# Design review: a nanobody against a Micromonospora SH3 domain-containing protein

The target was an SH3 domain-containing protein from Micromonospora.

Target sequence: MLSLTAAPAHASWHAANVGGSGVNVRDCYHPTNPPWPGTSCRLQATLAPGTAVHVVCQYVGELVNGDTIWDYIVYPGGEGYAADYYLDTHTTWYRMPWVDECDY

Starting nanobody, numbered sequentially along the chain: EVQLVESGGGLVRAGGSLRLSCAASLRDPSYRILYMGWFRQDPGKEREFVAAIDMNGGSTSYPDSVKGRFTISKDNARNAVYLQMNNLKPEDTAVYYCAVQTINLRSRRVSNYWGQGTQVTVSS

Predicted starting complex, target first:
């Protein structure tokens, strides 16, 4: 009997905190609709150091201090993209294996 | 799949220079290179970012520890990058890994590739 290919594993959100510099959260559907997350996305909010967030998914975007990854986060006041460099994920350049890649 | 060819490492005295090279080859035209760069690592430690360049827009990034001494440059025709390392210090001793980040134009999936590493040793 042949096994069917298993469905993709359900991704889980990753708990993280905003680092010592704070972080800007951005709406990447406005005003420019850029091809990937970056500083041209509309500024939506600025989160203070230590703010608890959840990383829903990650995607490649504008290079920020050696980190090419941007996080789609949920925080107490909303959701949006933030440069991964400013979060305490401790990863750069590559998506965390247990976090989904965003459908950007 | 991406194949990487690294070169340029070696032994040099403090104050000296080395130039690292990394060339990437893509077999499948559905893929594009987004970023190339270098990380370095001592045994038992985490990889440290050294330099990166946007292969499309040309922007570069460096940590403070190498800024002003190291320069990354690219050759898009060869899908290659070069790291010019000047005024080398003993603390620059490490294995240097080329890093390549690609995107598949249809699926929009991103993939990472690492070189085998090249030793750079700076003697005092």
């Amino acid at each position: 009997m042949l096994s069917l290919t298993a469905a993709p594993a359900h991704a889980s959100w990753h708990a993280a905190n905003v680092g010592g510099s704070g972080v800007n959260v951005r709406d990447c559907y406005h005003p420019t609709n850029p091809p990937w997350p970056g500083t041209s996305c509309r500024l939506q909010a600025t989160l203070a150091p230590g703010t608890a967030v959840h990383v829903v998914c990650q995607y490649v975007g504008e290079l920020v201090n050696g980190d090419t990854i941007w996080d789609y986060i949920v925080y107490p006041g909303g959701e949006g993209y933030a440069a991964d460099y400013y979060l305490d994920t401790h990863t750069t350049w590559y998506r965390m294996p247990w976090v989904d890649e965003c459908d950007y | 799949e991406v194949q990487l060819v690294e070169s340029g490492g070696g032994l040099v005295r403090a104050g000296g220079s080395l130039r690292l090279s990394c060339a990437a080859s893509l077999r499948d035209p559905s893929y594009r290179i987004l970023y190339m760069g270098w990380f370095r690592q001592d045994p038992g430690k985490e990889r440290e970012f050294v330099a990166a360049i946007d292969m499309n827009g040309g922007s570069t990034s460096y940590p403070d520890s190498v800024k002003g001494r190291f320069t990354i440059s690219k050759d898009n025709a060869r899908n290659a990058v070069y790291l010019q390392m000047n005024n080398l210090k003993p603390e620059d001793t490490a294995v240097y890994y080329c890093a390549v980040q690609t995107i598949n134009l249809r699926s929009r999936r991103v993939s990472n590739y690492w070189g085998q590493g090249t030793q750079v040793t700076v003697s005092s």

All structures and mutation effects described here were computed, not measured.

## Trial 1: Y35L

With Y35L in place, predicted binding fell sharply. The binder's Tyr35, in CDR1, had packed against target Trp36, Val60, Leu63, Thr68 and Trp93 and hydrogen-bonded to the backbone of Gly61 and Leu63. The leucine variant could not be placed reliably on the target. Leucine kept the hydrophobicity but lacked the ring and hydroxyl that probably suited this partly polar site.

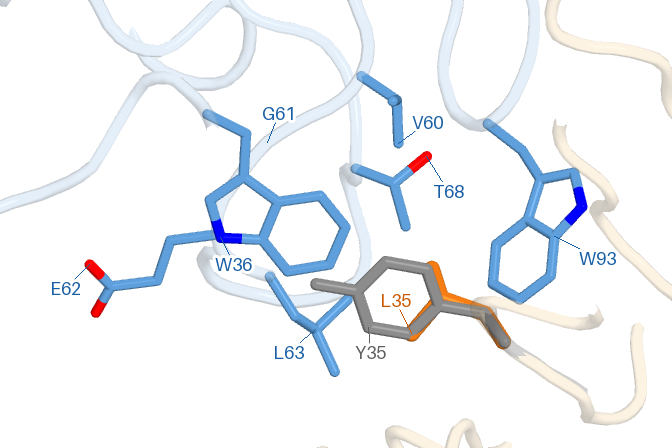
Y35L laid onto the earlier pose near target Trp36, Val60, Leu63 and Trp93, with the old side chain gray, the new one orange and target residues blue. Throughout, dashed lines are the polar contacts of just the one model drawn; the text counts only contacts that most of the models share.

## Trial 2: N112W

N112W modified CDR3, and the binder's predicted affinity dropped. Asn112 had hydrogen-bonded to target Trp93 and packed against Tyr94. Tryptophan bonded to the Trp93 backbone and lay against Trp93, Tyr94 and Arg95. The wider contact did not explain the loss, though so large a ring may have fitted awkwardly.

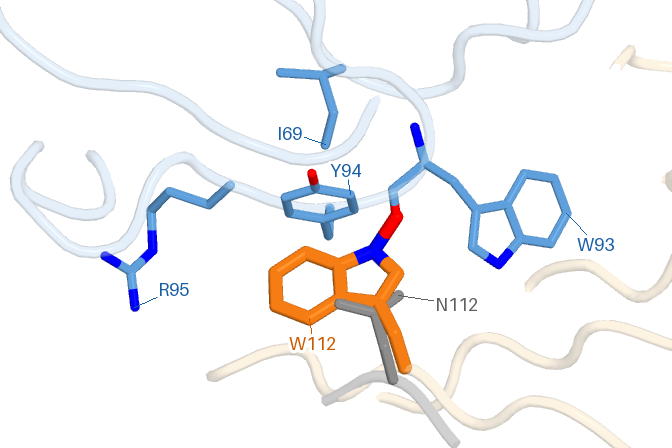
N112W beside target Trp93, Tyr94 and Arg95.

## Trial 3: N112D

When N112D was introduced, the predicted verdict was essentially no change. Aspartate only grazed target Trp93 and Tyr94, giving up the asparagine's hydrogen bond and packing, which suggested that neither contributed much. The running best kept Asn112.

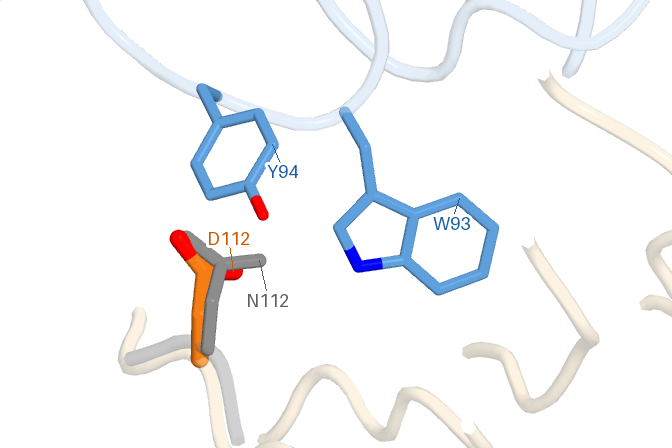
N112D beside target Trp93 and Tyr94.

## Trial 4: G37I

With G37I in place, computed binding fell. The binder's Gly37, in CDR1, had made only marginal contact with target Trp93. Isoleucine packed against that residue, while the hydrogen bond from binder Asn112 to it disappeared. Since N112D had shed the same bond harmlessly, crowding around Trp93 seemed the likelier cause.

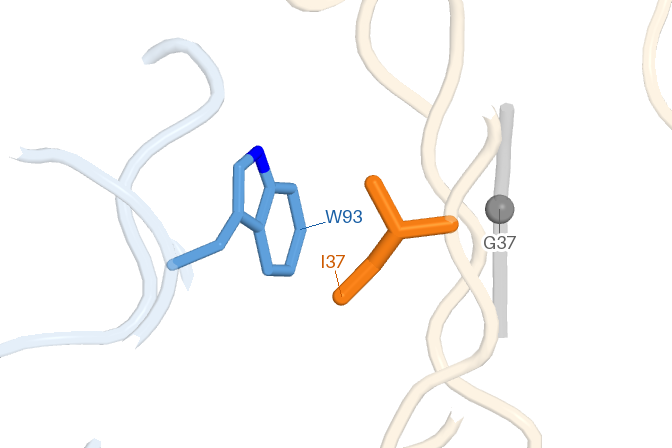
G37I beside target Trp93.

## Trial 5: Y35G + S61Q

Y35G + S61Q altered CDR1 and CDR2 together, and predicted affinity dropped steeply. No dependable pose emerged. Glycine removed the whole Tyr35 side chain, while glutamine replaced the binder's Ser61, which had rested against target Leu63 and hydrogen-bonded to the Gly66 backbone. Losing the tyrosine could have been enough, but the effects were not separated.

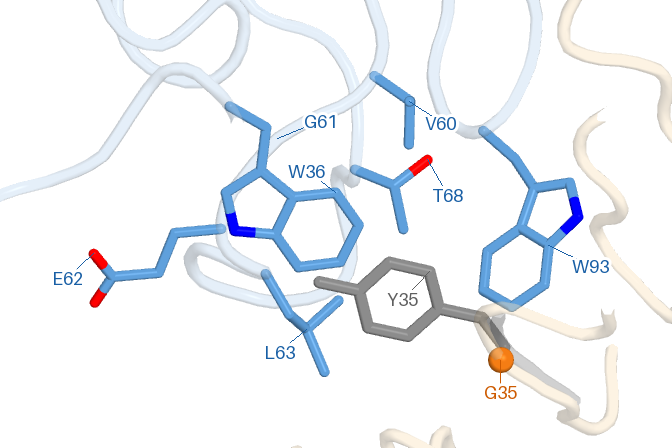
Y35G laid onto the earlier pose near target Trp36, Val60, Leu63 and Trp93.

## Trial 6: I103L

Introducing I103L left the binding prediction about the same. In the binder's CDR3, isoleucine and leucine alike just brushed target Tyr59. Exchanging similar hydrophobic side chains at the edge of the interface apparently mattered little, and the mutation was not kept.

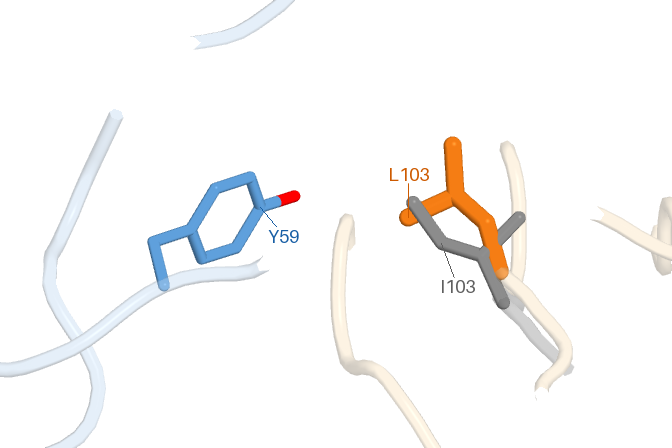
I103L beside target Tyr59.

## Trial 7: Y35K

With Y35K in place, modelled binding fell heavily. The complex had no trustworthy arrangement from which to read new contacts. Lysine offered length and a hydrogen-bond donor, but a flexible, charged chain was probably a poor substitute for a flat ring among target Val60, Leu63 and Trp93.

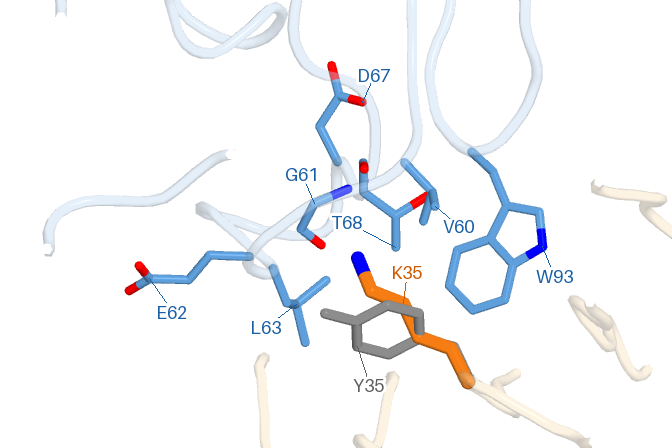
Y35K laid onto the earlier pose near target Val60, Gly61, Leu63 and Trp93.

## Trial 8: A99Y

A99Y enlarged a residue at the base of CDR3, and predicted affinity declined drastically. The binder's Ala99 had packed its methyl group against target Trp93, whereas the tyrosine variant found no convincing pose. As with G37I, added bulk probably intruded on the space that Trp93 occupied.

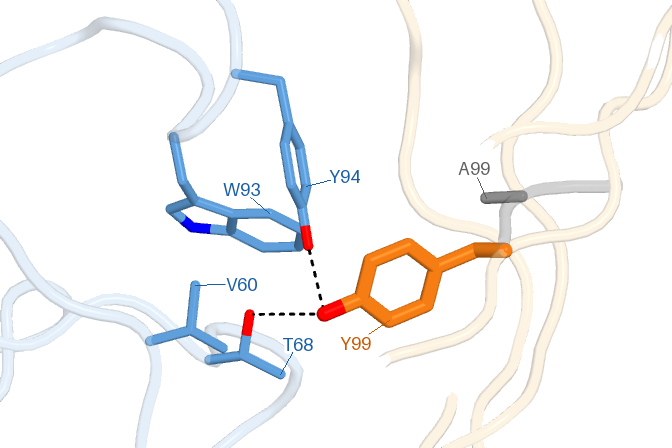
A99Y near target Val60, Thr68, Trp93 and Tyr94.

## Trial 9: L34G + Y35F

When L34G + Y35F was introduced, the predicted verdict was severe impairment. Glycine stripped away the binder's Leu34 side chain, which had packed against target Trp36 and Val60. Phenylalanine preserved the ring at position 35 but lacked the hydroxyl for bonding to the target backbone. The resulting pose was too uncertain to interpret, and either mutation, or both, could have been responsible.

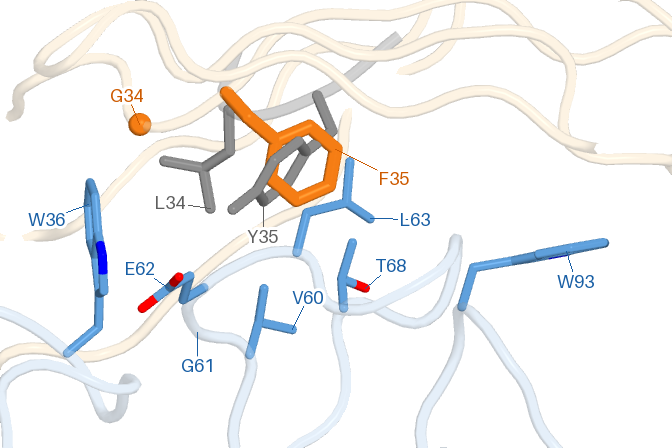
L34G + Y35F near target Trp36, Val60, Gly61 and Leu63.

## Trial 10: R109H

With R109H in place, predicted binding rose. The binder's Arg109, in CDR3, had formed a salt bridge with target Glu101 and packed against it. Histidine kept the packing and made a hydrogen bond instead. A shorter, less flexible partner may have suited this loop glutamate better than full charge pairing, though the contacts alone did not establish why. This variant became the running best.

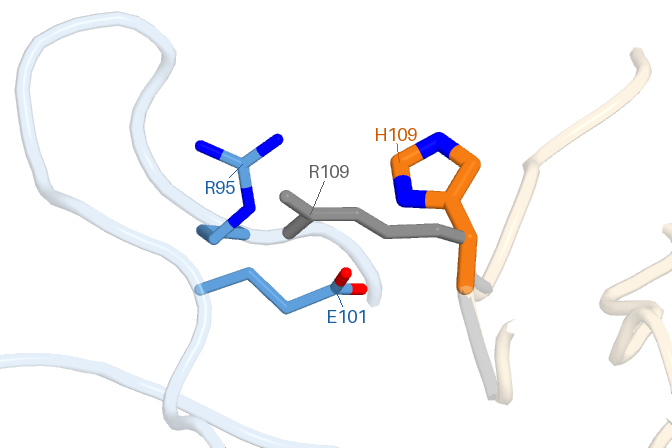
R109H near target Arg95 and Glu101.

## Trial 11: S61L

S61L modified CDR2, and expected affinity fell far below that of the running best. The variant lacked a reliable pose. Leucine could not reproduce the serine hydroxyl's bond to the backbone of target Gly66, and its bulk may have pressed into the loop carrying Leu63 and Gly66.

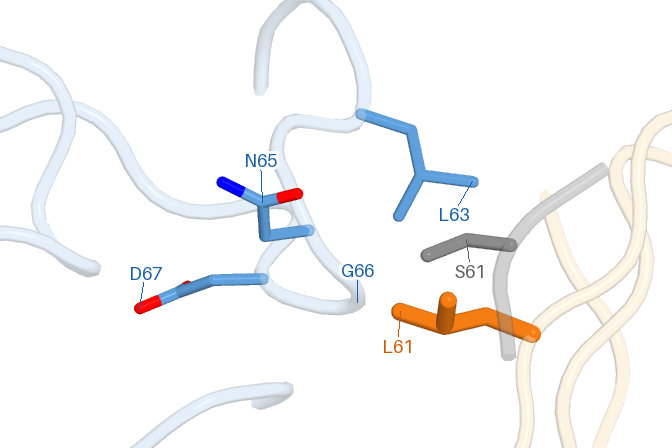
S61L beside target Leu63, Asn65, Gly66 and Asp67.

## Trial 12: S59M + S61H

Introducing S59M + S61H impaired predicted binding. In the binder's CDR2, Ser59 had skimmed target Leu63, and methionine made no consistent contact at all. His61 still packed against Leu63 but lost the serine's bond to the Gly66 backbone. That fitted a preference for a small hydroxyl side chain at position 61, although this pair alone could not assign the cause.

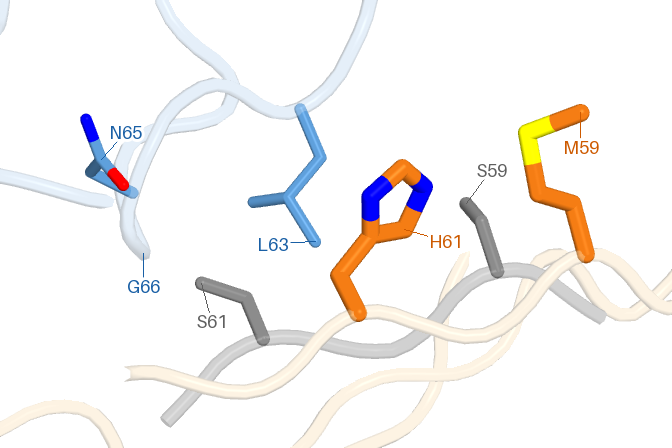
S59M + S61H near target Leu63, Asn65 and Gly66.

## Trial 13: A52V + V110T

With A52V + V110T in place, computed binding rose. In CDR2, Val52 met the same target residues as alanine had, Leu63 and Trp93, perhaps filling the space more snugly. In CDR3, Thr110 retained the valine's packing on target Val60 and its backbone hydrogen bond to Glu101, and its hydroxyl added another bond to that glutamate.

Position 110 no longer packed against target Tyr59, nor binder His109 against Glu101. Either mutation could have supplied the gain, and both entered the running best.

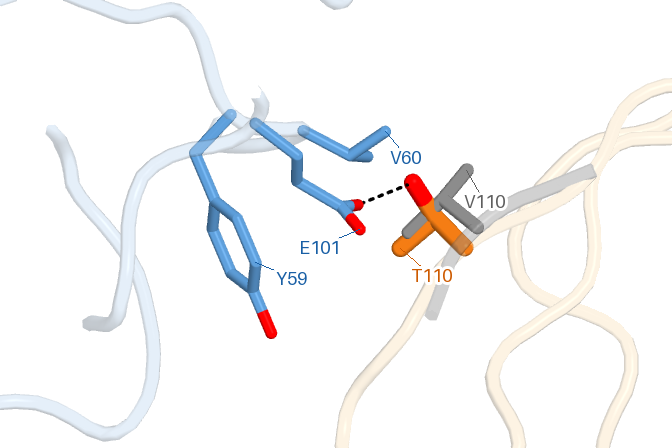
V110T beside target Tyr59, Val60 and Glu101.

## Trial 14: S59M

S59M was made on its own, and predicted affinity held steady. The binder's Met59 now packed against target Leu63, which serine had scarcely reached, but the added contact brought no evident benefit and was not carried forward. This pointed to S61H as the likelier liability in trial 12, although the running best had changed in between.

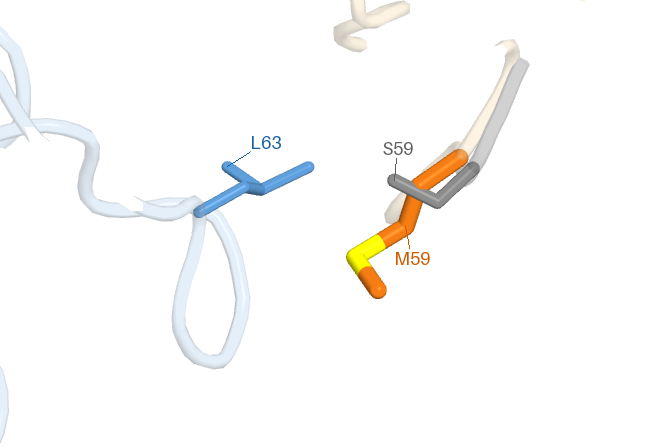
S59M beside target Leu63.

## Trial 15: Y35K + V100E

When Y35K + V100E was introduced, the predicted verdict was a large impairment. The binder's Lys35 bonded to the backbone of target Gly61 and lay against Leu63, Thr68 and Trp93. It missed the tyrosine's packing on Trp36 and Val60 and its bond to the Leu63 backbone.

In CDR3, Glu100 only grazed target Trp93, as valine had, and binder Trp114 gained contact with target Tyr94. Given trial 7, the lysine probably accounted for much of the loss.

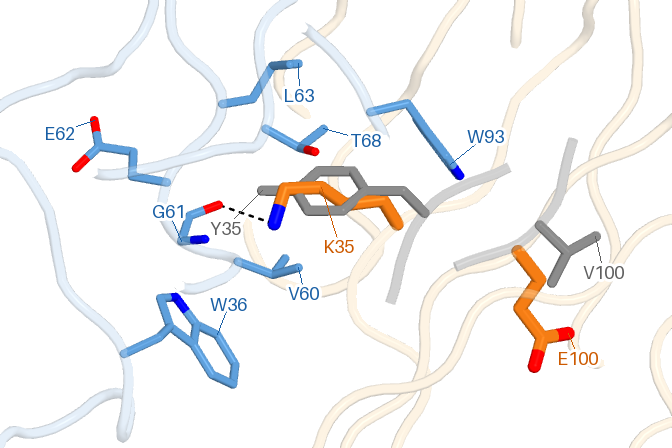
Y35K + V100E near target Trp36, Val60, Gly61, Leu63 and Trp93.

## Trial 16: N112L

With N112L in place, predicted binding rose. Leucine gave up the asparagine's hydrogen bond to target Trp93 and packed against both Trp93 and Tyr94, while binder Gln101 stopped packing on Trp93. Alongside the earlier aspartate and tryptophan results, this suggested that the aromatic pair favored a hydrophobic partner of moderate size. The mutation joined the running best.

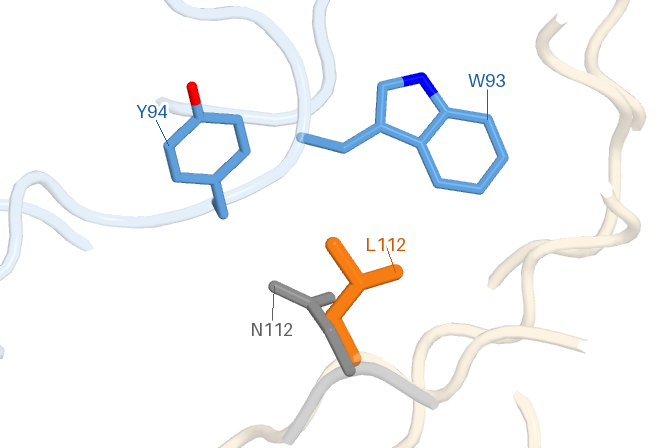
N112L beside target Trp93 and Tyr94.

## The final design

The best design overall carried A52V + R109H + V110T + N112L. Its predicted binding was far better than the starting nanobody's, and its interface was modelled with confidence.

Final sequence: EVQLVESGGGLVRAGGSLRLSCAASLRDPSYRILYMGWFRQDPGKEREFVAVIDMNGGSTSYPDSVKGRFTISKDNARNAVYLQMNNLKPEDTAVYYCAVQTINLRSRHTSLYWGQGTQVTVSS

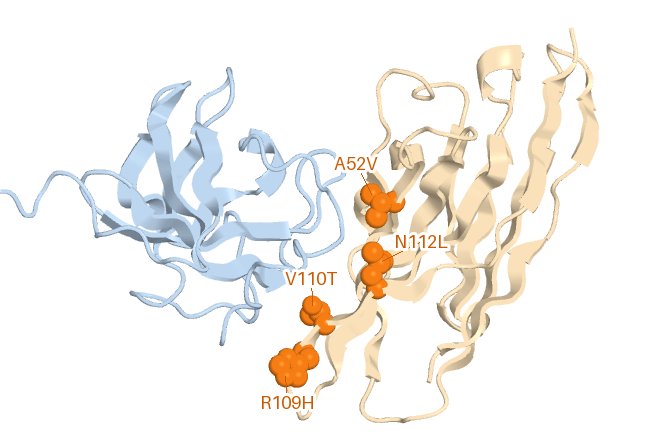
The whole final complex, with the target pale blue, the binder pale orange and side chains that differ from the start shown as orange spheres.

## What the predictions favored for this target

The predictions favored tyrosine at binder position 35, packed among target Trp36, Val60, Leu63, Thr68 and Trp93 and bonded to the backbone of Gly61 and Leu63. Every variant that replaced it fared much worse. Binder Leu34 extended this hydrophobic patch, though it was never changed alone.

Target Trp93 was best served by closely fitting neighbors: Gly37, Ala99, Phe39 and Val52 on the binder, with Leu112 spanning Trp93 and Tyr94. Binder Gln101, never varied, bonded to target Thr68 and the Trp93 backbone.

Compact polar side chains were favored elsewhere, with binder Ser61 facing the target's Gly66 backbone, and His109 and Thr110 bonding to target Glu101. The evidence for Thr110 and Val52 came only from their pairing. Binder positions 59 and 103 were indifferent to the substitutions tried.

The changes to avoid were replacing Tyr35, enlarging Gly37, Ser61 or Ala99, and putting tryptophan at position 112. Added contact was no guarantee of better predicted binding, and fit appeared to matter more.